The target was a Fur family transcriptional regulator from Bacteroidota.

Target sequence: MNKQSATEILKKHMQRITEKRVVLLQFLMKHSKAYTLSEIEKNLSITMDRVTVYRTLQTFEIAGLITKLVDQRGVCMYMFNFEKHEGLSMHPHLHCSDCDEIVCLPCLPIEYLEKLKNYEIDDMYFLLNGKCKSCSNNDEN

Starting minibinder sequence: MRYLIIMNVDLGKDNPFFELANATLTAYILVSSKDTAEEIAEVLREEFESKGHETEVRIIRLN

Co-folded model of the target and the binder:
């Protein structure tokens, strides 16, 4: 499931599908934060040299899959662009703490979002961290 | 100039709108104005806190 989701995103953005690209994109999709190049290198599940990681991140940035962030101290960080298919994305995503799956959930209640409609928002993403239904049912047993 | 709002909300036990226990919500909102970022952060914090959810908000200037 997670490998298919990264594969589908790569296809949608006209990217060649390789193991290195899938693994790097899956890593960025599963962790809802911005990472430095060093942090990405340290935490990948496969071996990729720094030049390959950097070039792949540049390719992802140009294709719109990730955002390069530079703070006031000049530290470069990389974050997955959370998907917006039909305007602002109203679907939060659950990251399950037990199985590490990412599940798309129903939209947030409209009253929470109504306050935001008067602002110009470039991108918006909601992530939940908790247990998915499958893992929660096991615990309650 | 771009500003990233990062808001973390502790939804607590038995939150009703996702049927999830002990969930934490993180919102990532990207805007082009510092004033807009501050207004959105305040609006969302008030919405969640008025319903009893502990909320932490950060605004990061990106360039």
């Amino acid at each position: 499931m997670n490998k298919q989701s990264a594969t589908e995103i790569l296809k949608k953005h006209m990217q060649r599908i390789t193991e290195k690209r899938v693994v790097l994109l899956q890593f960025l999709m599963k962790h809802s934060k911005a990472y430095t190049l060093s942090e990405i290198e340290k935490n990948l599940s496969i071996t990729m040299d720094r030049v390959t990681v950097y070039r792949t991140l540049q390719t992802f940035e140009i294709a719109g899959l990730i955002t390069k962030l530079v703070d006031q101290r000049g530290v470069c960080m990389y974050m997955f662009n959370f998907e917006k298919h039909e305007g602002l994305s109203m679907h939060p995503h659950l990251h399950c703490s037990d199985c590490d799956e990412i599940v798309c959930l129903p939209c947030l209640p409209i009253e929470y979002l109504e306050k935001l409609k008067n602002y110009e928002i470039d991108d918006m993403y909601f992530l939940l961290n908790g247990k998915c239904k499958s893992c929660s049912n096991n615990d309650e047993n | 100039m771009r500003y990233l709002i990062i808001m973390n909300v502790d939804l607590g036990k038995d939150n009703p709108f996702f049927e999830l226990a002990n969930a934490t919500l993180t919102a990532y909102i990207l805007v082009s104005s510092k004033d807009t970022a501050e207004e959105i952060a305040e609006v969302l914090r008030e919405e969640f806190e008025s319903k009893g959810h502990e909320t932490e908000v950060r605004i990061i200037r990106l360039n």

All structures and binding effects described here were predicted by computation, and none were measured.

The first design carried L20→M, in a binder loop where the leucine rested against target L94. In silico, it performed about as well as the parent sequence (the best design so far, here the starting one), which was retained. Methionine kept the L94 contact and also reached target L128, apparently an even trade of one hydrophobic side chain for another.

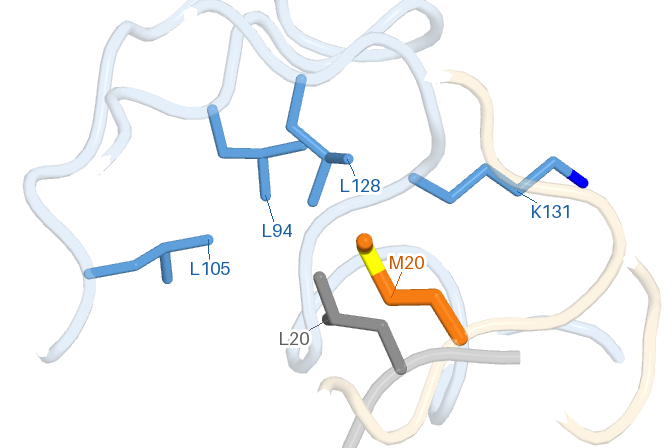
L20→M is shown with the old side chain in gray, the new one in orange, and target L94, L105, L128 and K131 in blue. These views use one predicted model apiece and draw its polar contacts as dashes; the text follows the consensus of the predictions, so the two can differ.

The next design combined L25→K and L62→S. Binder L25, on the second strand, had lain against target F126 and L128, and L62, on the third, against target L69. The pair underperformed the parent sequence by a wide margin in silico and was dropped. No reliable binding arrangement was predicted. Placing a charge against hydrophobic residues was a plausible cause, although the two mutations were not separated.

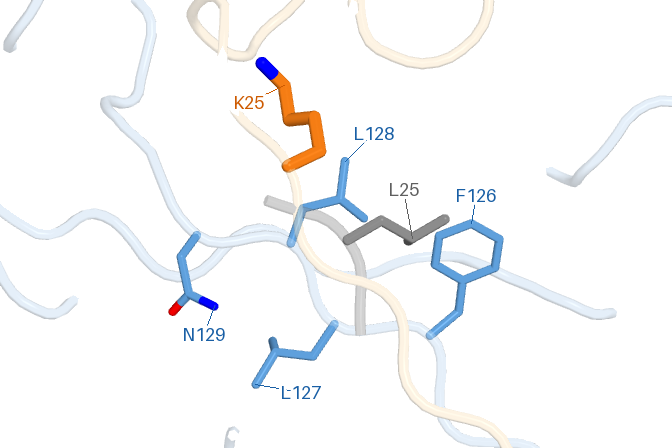
L25→K is shown with target F126, L127, L128 and N129.

L25→F put an aromatic ring in place of the same leucine beside target F126 and L128. This design outperformed the parent sequence in silico and replaced it. Phenylalanine kept both contacts and extended to target L108, probably filling the hydrophobic patch more completely. Elsewhere, binder Y28 lost a hydrogen bond to the backbone of target S32.

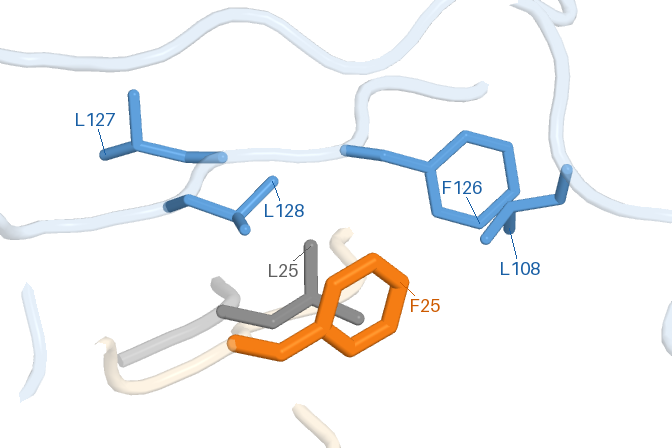
L25→F is shown with target L108, F126, L127 and L128.

Farther along the second strand, I29→F altered a residue that met target I121 and M124. Performance in silico was essentially unchanged, and the mutation was not kept. The ring added contacts with target L116 and F126, so the site seemed to accept extra bulk without rewarding it.

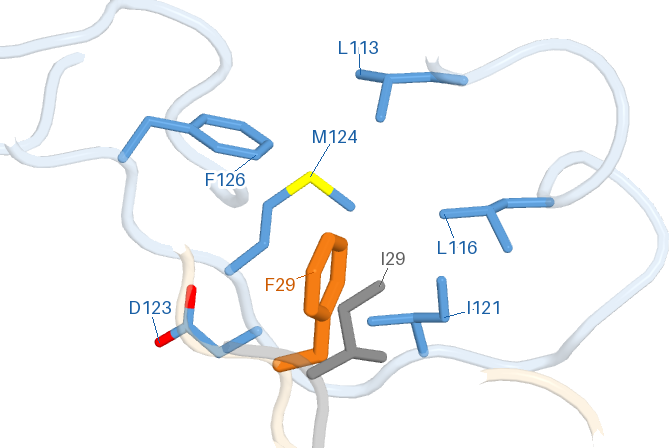
I29→F is shown with target L113, L116, I121, M124 and F126.

T26→L changed a second-strand residue whose backbone was hydrogen-bonded to that of target L127. The design underperformed in silico and was set aside. Leucine preserved the bonding and added side-chain contact with L127, so the contacts did not explain the decline. Threonine's stronger preference for β-strands may have mattered.

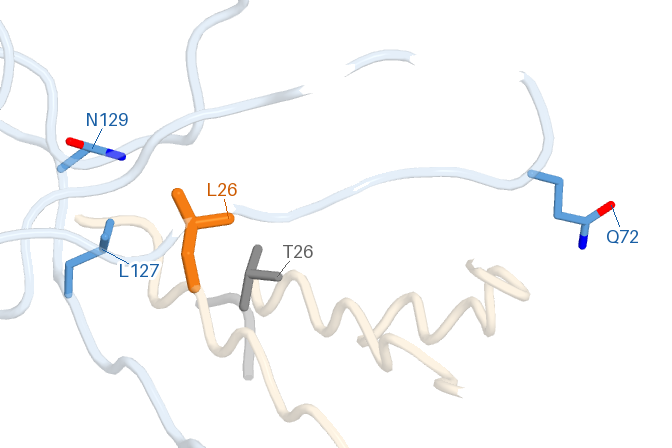
T26→L is shown with target Q72, L127 and N129.

F25→M and A27→K were introduced together on the same strand. Binder F25 had touched target L108, F126 and L128, and A27 had faced F126. In silico, the result severely underperformed the parent sequence, which stayed in place. The complex could not be modelled with confidence. Losing the ring, crowding a charged lysine against F126, or both could have been responsible.

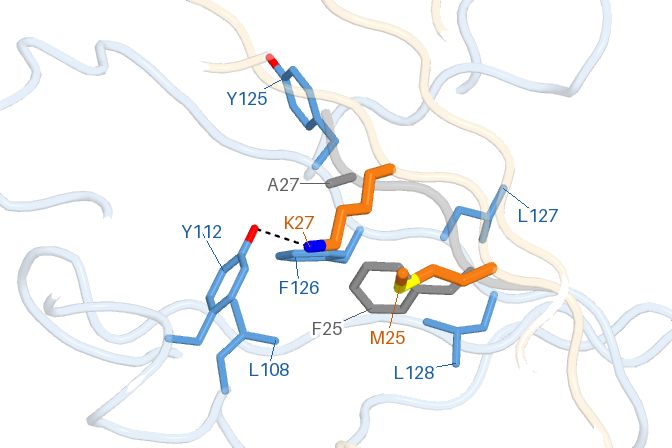
F25→M and A27→K are shown with target L108, Y112, F126 and L128.

F25→Y added a hydroxyl to the ring that sat among target L108, F126 and L128. This design underperformed heavily in silico and was discarded. Tyrosine touched the same residues, which suggested that the cost lay in fitting a polar group into hydrophobic surroundings without a hydrogen-bonding partner.

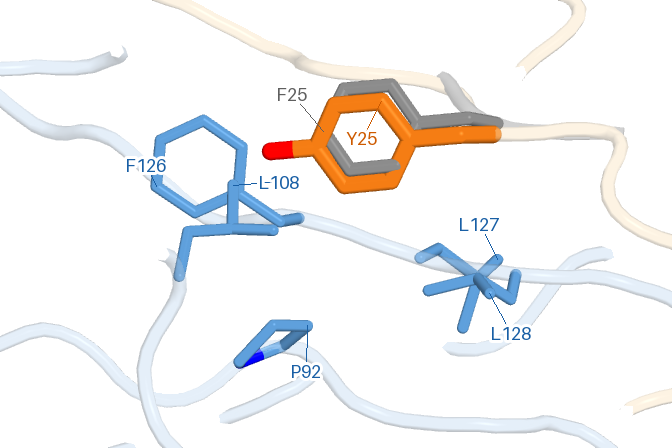
F25→Y is shown with target P92, L108, F126 and L128.

In the loop after the second strand, S32→G removed a binder side chain at a position hydrogen-bonded to target D122. The design roughly matched the parent sequence in silico and was not adopted. Glycine only grazed D122, implying that the lost bonding had contributed little, perhaps because water could take its place.

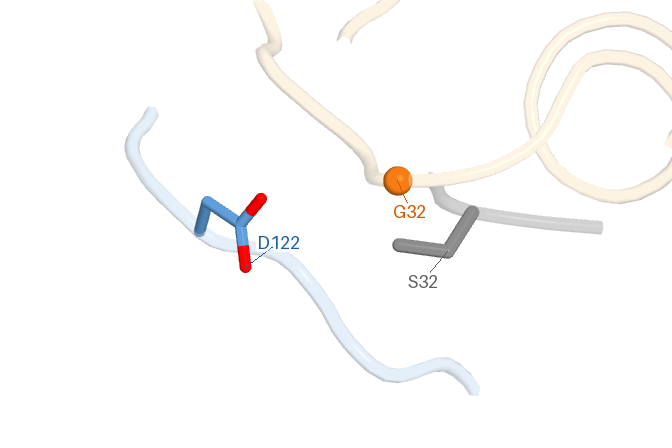
S32→G is shown with target D122.

N8→A shortened a first-strand residue that had no consistent contact with the target. It made no appreciable difference in silico, and asparagine was retained. Alanine made no steady contact either, consistent with a position that was then outside the interface.

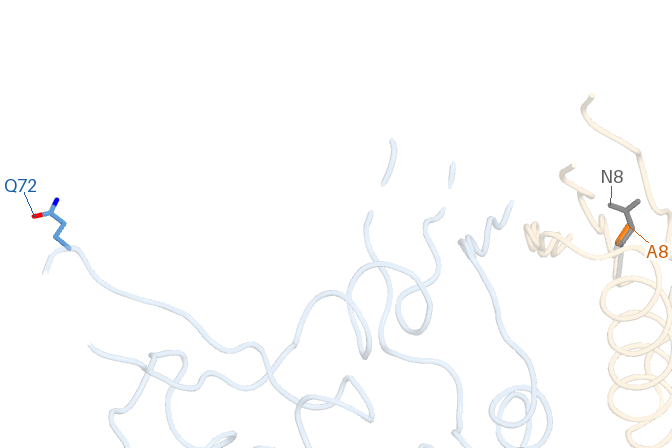
N8→A is shown with target Q72.

Another design paired Y28→E with R58→Q. Binder Y28, on the second strand, had met target Y125 through both side-chain contact and backbone hydrogen bonding, while R58, on the third, had only brushed target Q72. The combination underperformed in silico and was abandoned. Glutamate kept the backbone bonding but lost the side-chain contact, and glutamine made no steady contact. A charge may have suited the surface at Y125 poorly, but either mutation could have contributed.

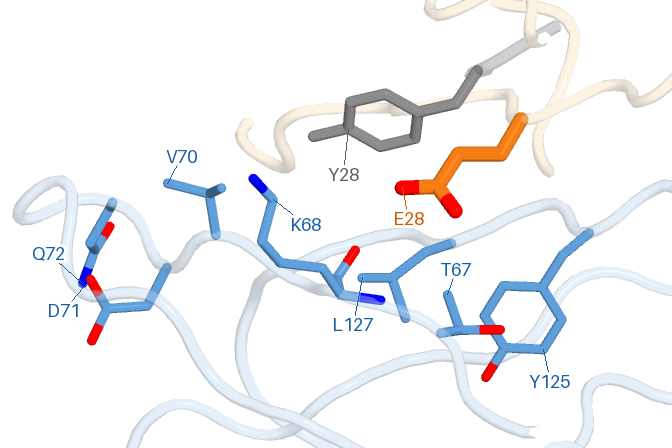
Y28→E is shown with target K68, V70, Y125 and L127.

Y28→A reduced the same tyrosine, which lay against target Y125, to a methyl group. Outperforming the parent sequence in silico, this design became the new one, with F25 and A28. Alanine kept the backbone bonding and contact with Y125 and also touched target V70. Binder I6 now reached target G74, N8 hydrogen-bonded to the backbone of target Q72, and T26 touched Q72, although binder E47 and K51 left target Y112. Removing the ring probably let the target's V70–G74 segment settle closer to the binder's sheet.

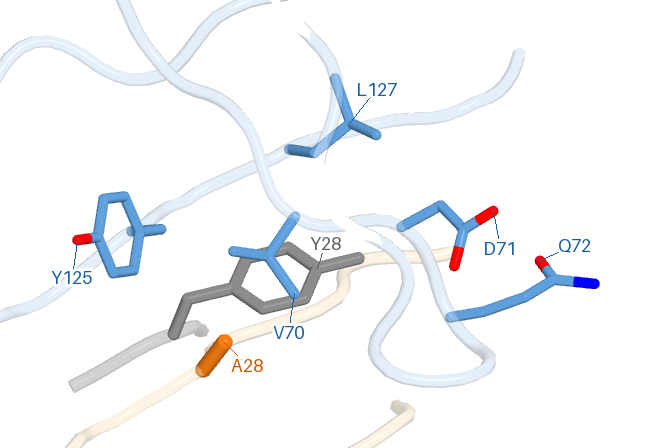
Y28→A is shown with target V70, Q72, Y125 and L127.

A28→R placed a long, charged side chain where alanine had touched target V70 and Y125. The design greatly underperformed the parent sequence in silico and was rejected. Arginine held only the backbone bonding to Y125. Binder I6 and N8 lost target G74 and Q72, while E47 and K51 returned to target Y112. The bulk appeared to undo the close approach that alanine had allowed.

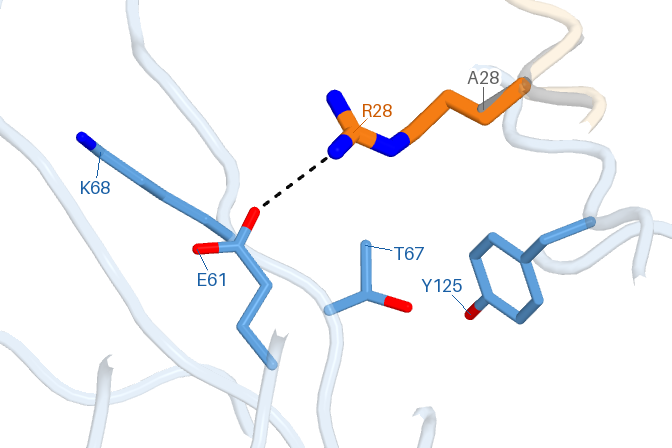
A28→R is shown with target E61, T67, K68 and Y125, with the old binder superimposed on the new pose.

A28→T made a more modest enlargement at the same contact with target V70 and Y125. It underperformed in silico, and alanine was kept. Threonine maintained those interactions, but binder R58 lost a hydrogen bond to the backbone of target Q72. Even a small, branched, polar side chain seemed to disturb the fit.

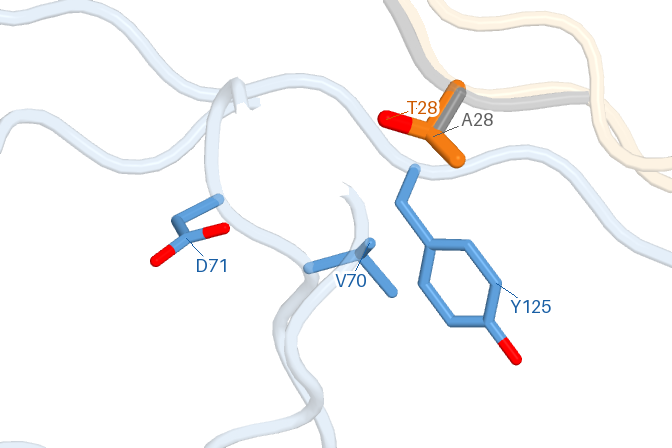
A28→T is shown with target V70, D71 and Y125.

On the binder's helix, I40→F enlarged a residue nestled against target L116, Y119 and I121. In silico, the design underperformed the parent sequence drastically and went no further. The ring had the same partners as isoleucine, so the contacts offered no explanation, though it may have been too large for an already filled space.

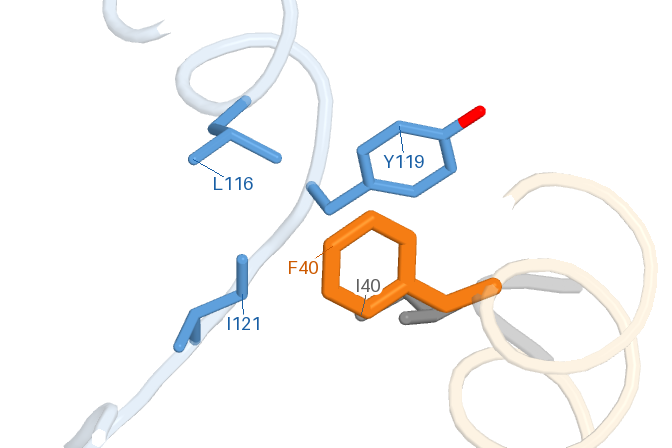
I40→F is shown with target L116, Y119 and I121.

N15→Q and L20→V were made together in the loop before the second strand. In the parent sequence, binder N15 only skimmed target L128, and L20 no longer had a steady contact. This design outperformed it in silico, and both mutations were carried forward. Glutamine remained marginal, whereas valine met target L94, L105 and L128. Binder P16 also gained target P109, and F17 gained target P92 and L105. The loop appeared to have reseated on this hydrophobic surface, although neither mutation could be credited alone.

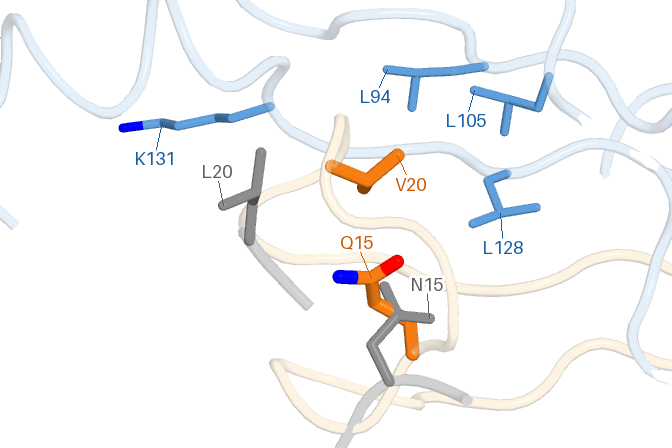
L20→V and N15→Q are shown with target L94, L105, L128 and K131, with the old binder superimposed on the new pose.

K51→D reversed the charge of a helix residue that by then lacked steady contact with the target. The design underperformed in silico and was not retained. Aspartate made no steady contact either, but the distant binder loop shifted: P16 lost target P109 and Y112, and F17 lost target P92. Despite a new salt bridge between binder E19 and target K133, the rearrangement may have been unfavorable overall.

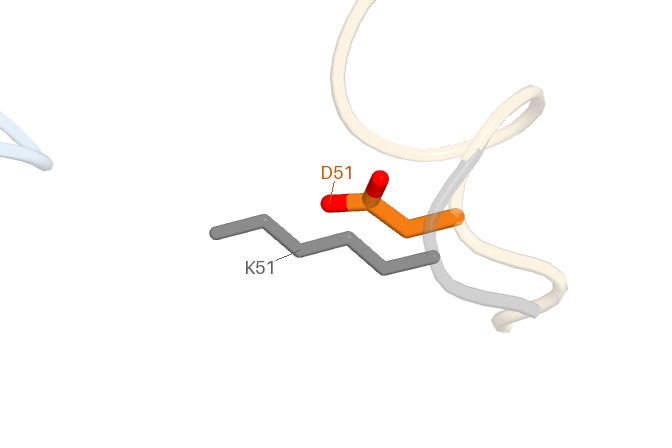
K51→D is shown, with no target residue near enough to be drawn.

T24→N and L30→N changed opposite ends of the second strand. Binder T24 had paired its backbone with target N129, and L30 with target D122 and D123, which its side chain also touched. Together they underperformed in silico, leaving the parent sequence unchanged. The backbone bonds survived, but the side-chain contacts at position 30 disappeared, and binder P16 and F17 shifted again. Asparagine's low preference for β-strands could have contributed at either site.

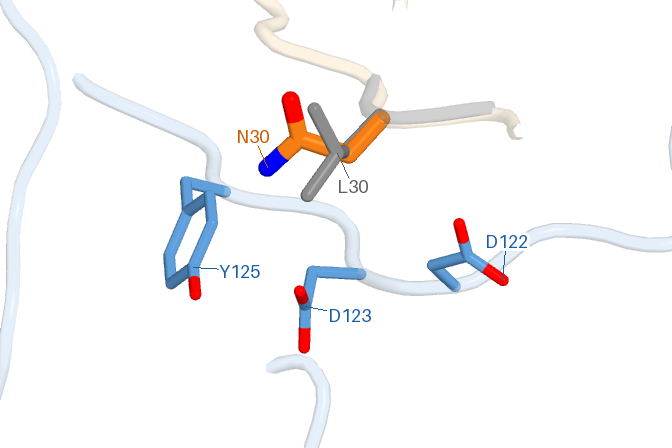
L30→N is shown with target D122, D123 and Y125.

F18→L was combined with E39→D. Binder F18, in the loop, had made glancing contact with target K133, and E39, on the helix, had leaned on target Y119. This design underperformed the parent sequence in silico and was dropped. Leucine met target L128 and aspartate kept Y119, while binder F17 left target P92 and displaced P16 from target P109 and Y112. The altered loop or aspartate's weaker helix preference might have accounted for the result.

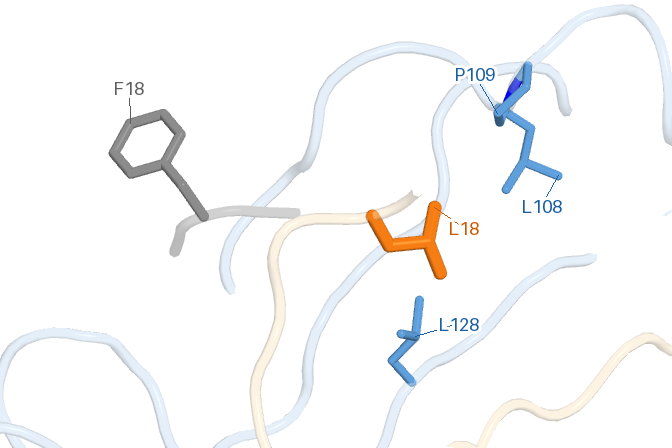
F18→L is shown with target L108, P109 and L128, with the old binder superimposed on the new pose.

L4→H changed a first-strand residue in light contact with target V70 and G74. In silico it underperformed, so leucine stayed. Histidine settled against V70, but binder P16 lost target P109, and F17 lost target L105 and P106. A more polar ring may have suited V70 less well, although the link to the distant loop was unclear.

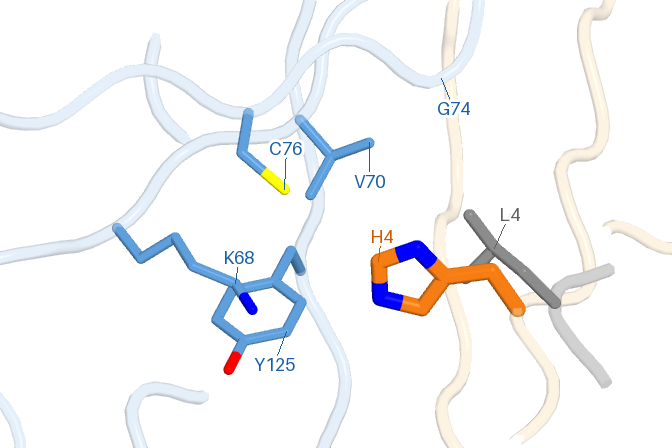
L4→H is shown with target K68, V70, G74 and Y125.

The best design overall carried N15→Q, L20→V, L25→F and Y28→A. It outperformed the starting sequence by a large margin in silico, and its interface was predicted with confidence.

Final minibinder sequence: MRYLIIMNVDLGKDQPFFEVANATFTAAILVSSKDTAEEIAEVLREEFESKGHETEVRIIRLN

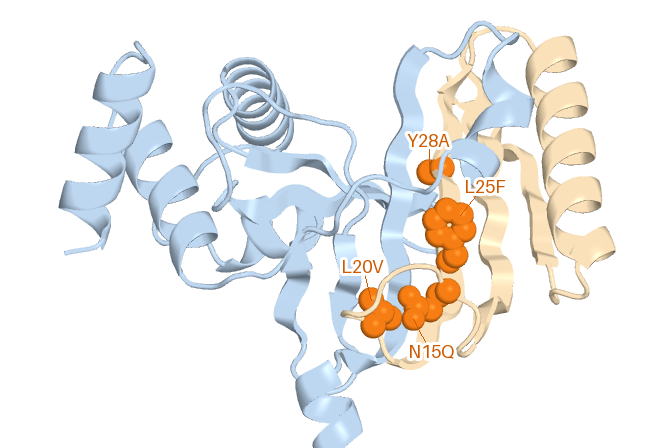
The final complex is shown with the target in pale blue, the binder in pale orange, and side chains that differ from the start as orange spheres.

The predictions favored a binder that paired its second strand, from A21 to L30, with the target backbone between K131 and D122, using strand-friendly residues such as threonine at position 26. Binder position 25 did best with phenylalanine against target L108, Y112, F126 and L128, and position 28 with alanine against target V70 and Y125. On one side of the strand, binder P16, F17 and V20 covered the hydrophobic surface around target P92, L94, L105 and P109. On the other, the binder's helix set I40, L44 and F48 against the target's Y112–I121 segment, with a salt bridge from binder E47 to target K115.

Methionine at binder position 20, phenylalanine at 29 and glycine at 32 were tolerated without predicted benefit. The predictions argued against a hydroxyl on the ring at 25, the larger side chains tried at 28, phenylalanine at 40, histidine at 4 and aspartate at 51. Lysine facing target F126 also appeared unfavorable, although it was only tried alongside other mutations. Overall, they favored nonpolar side chains sized to each site, and additional contacts alone did not ensure better predicted binding.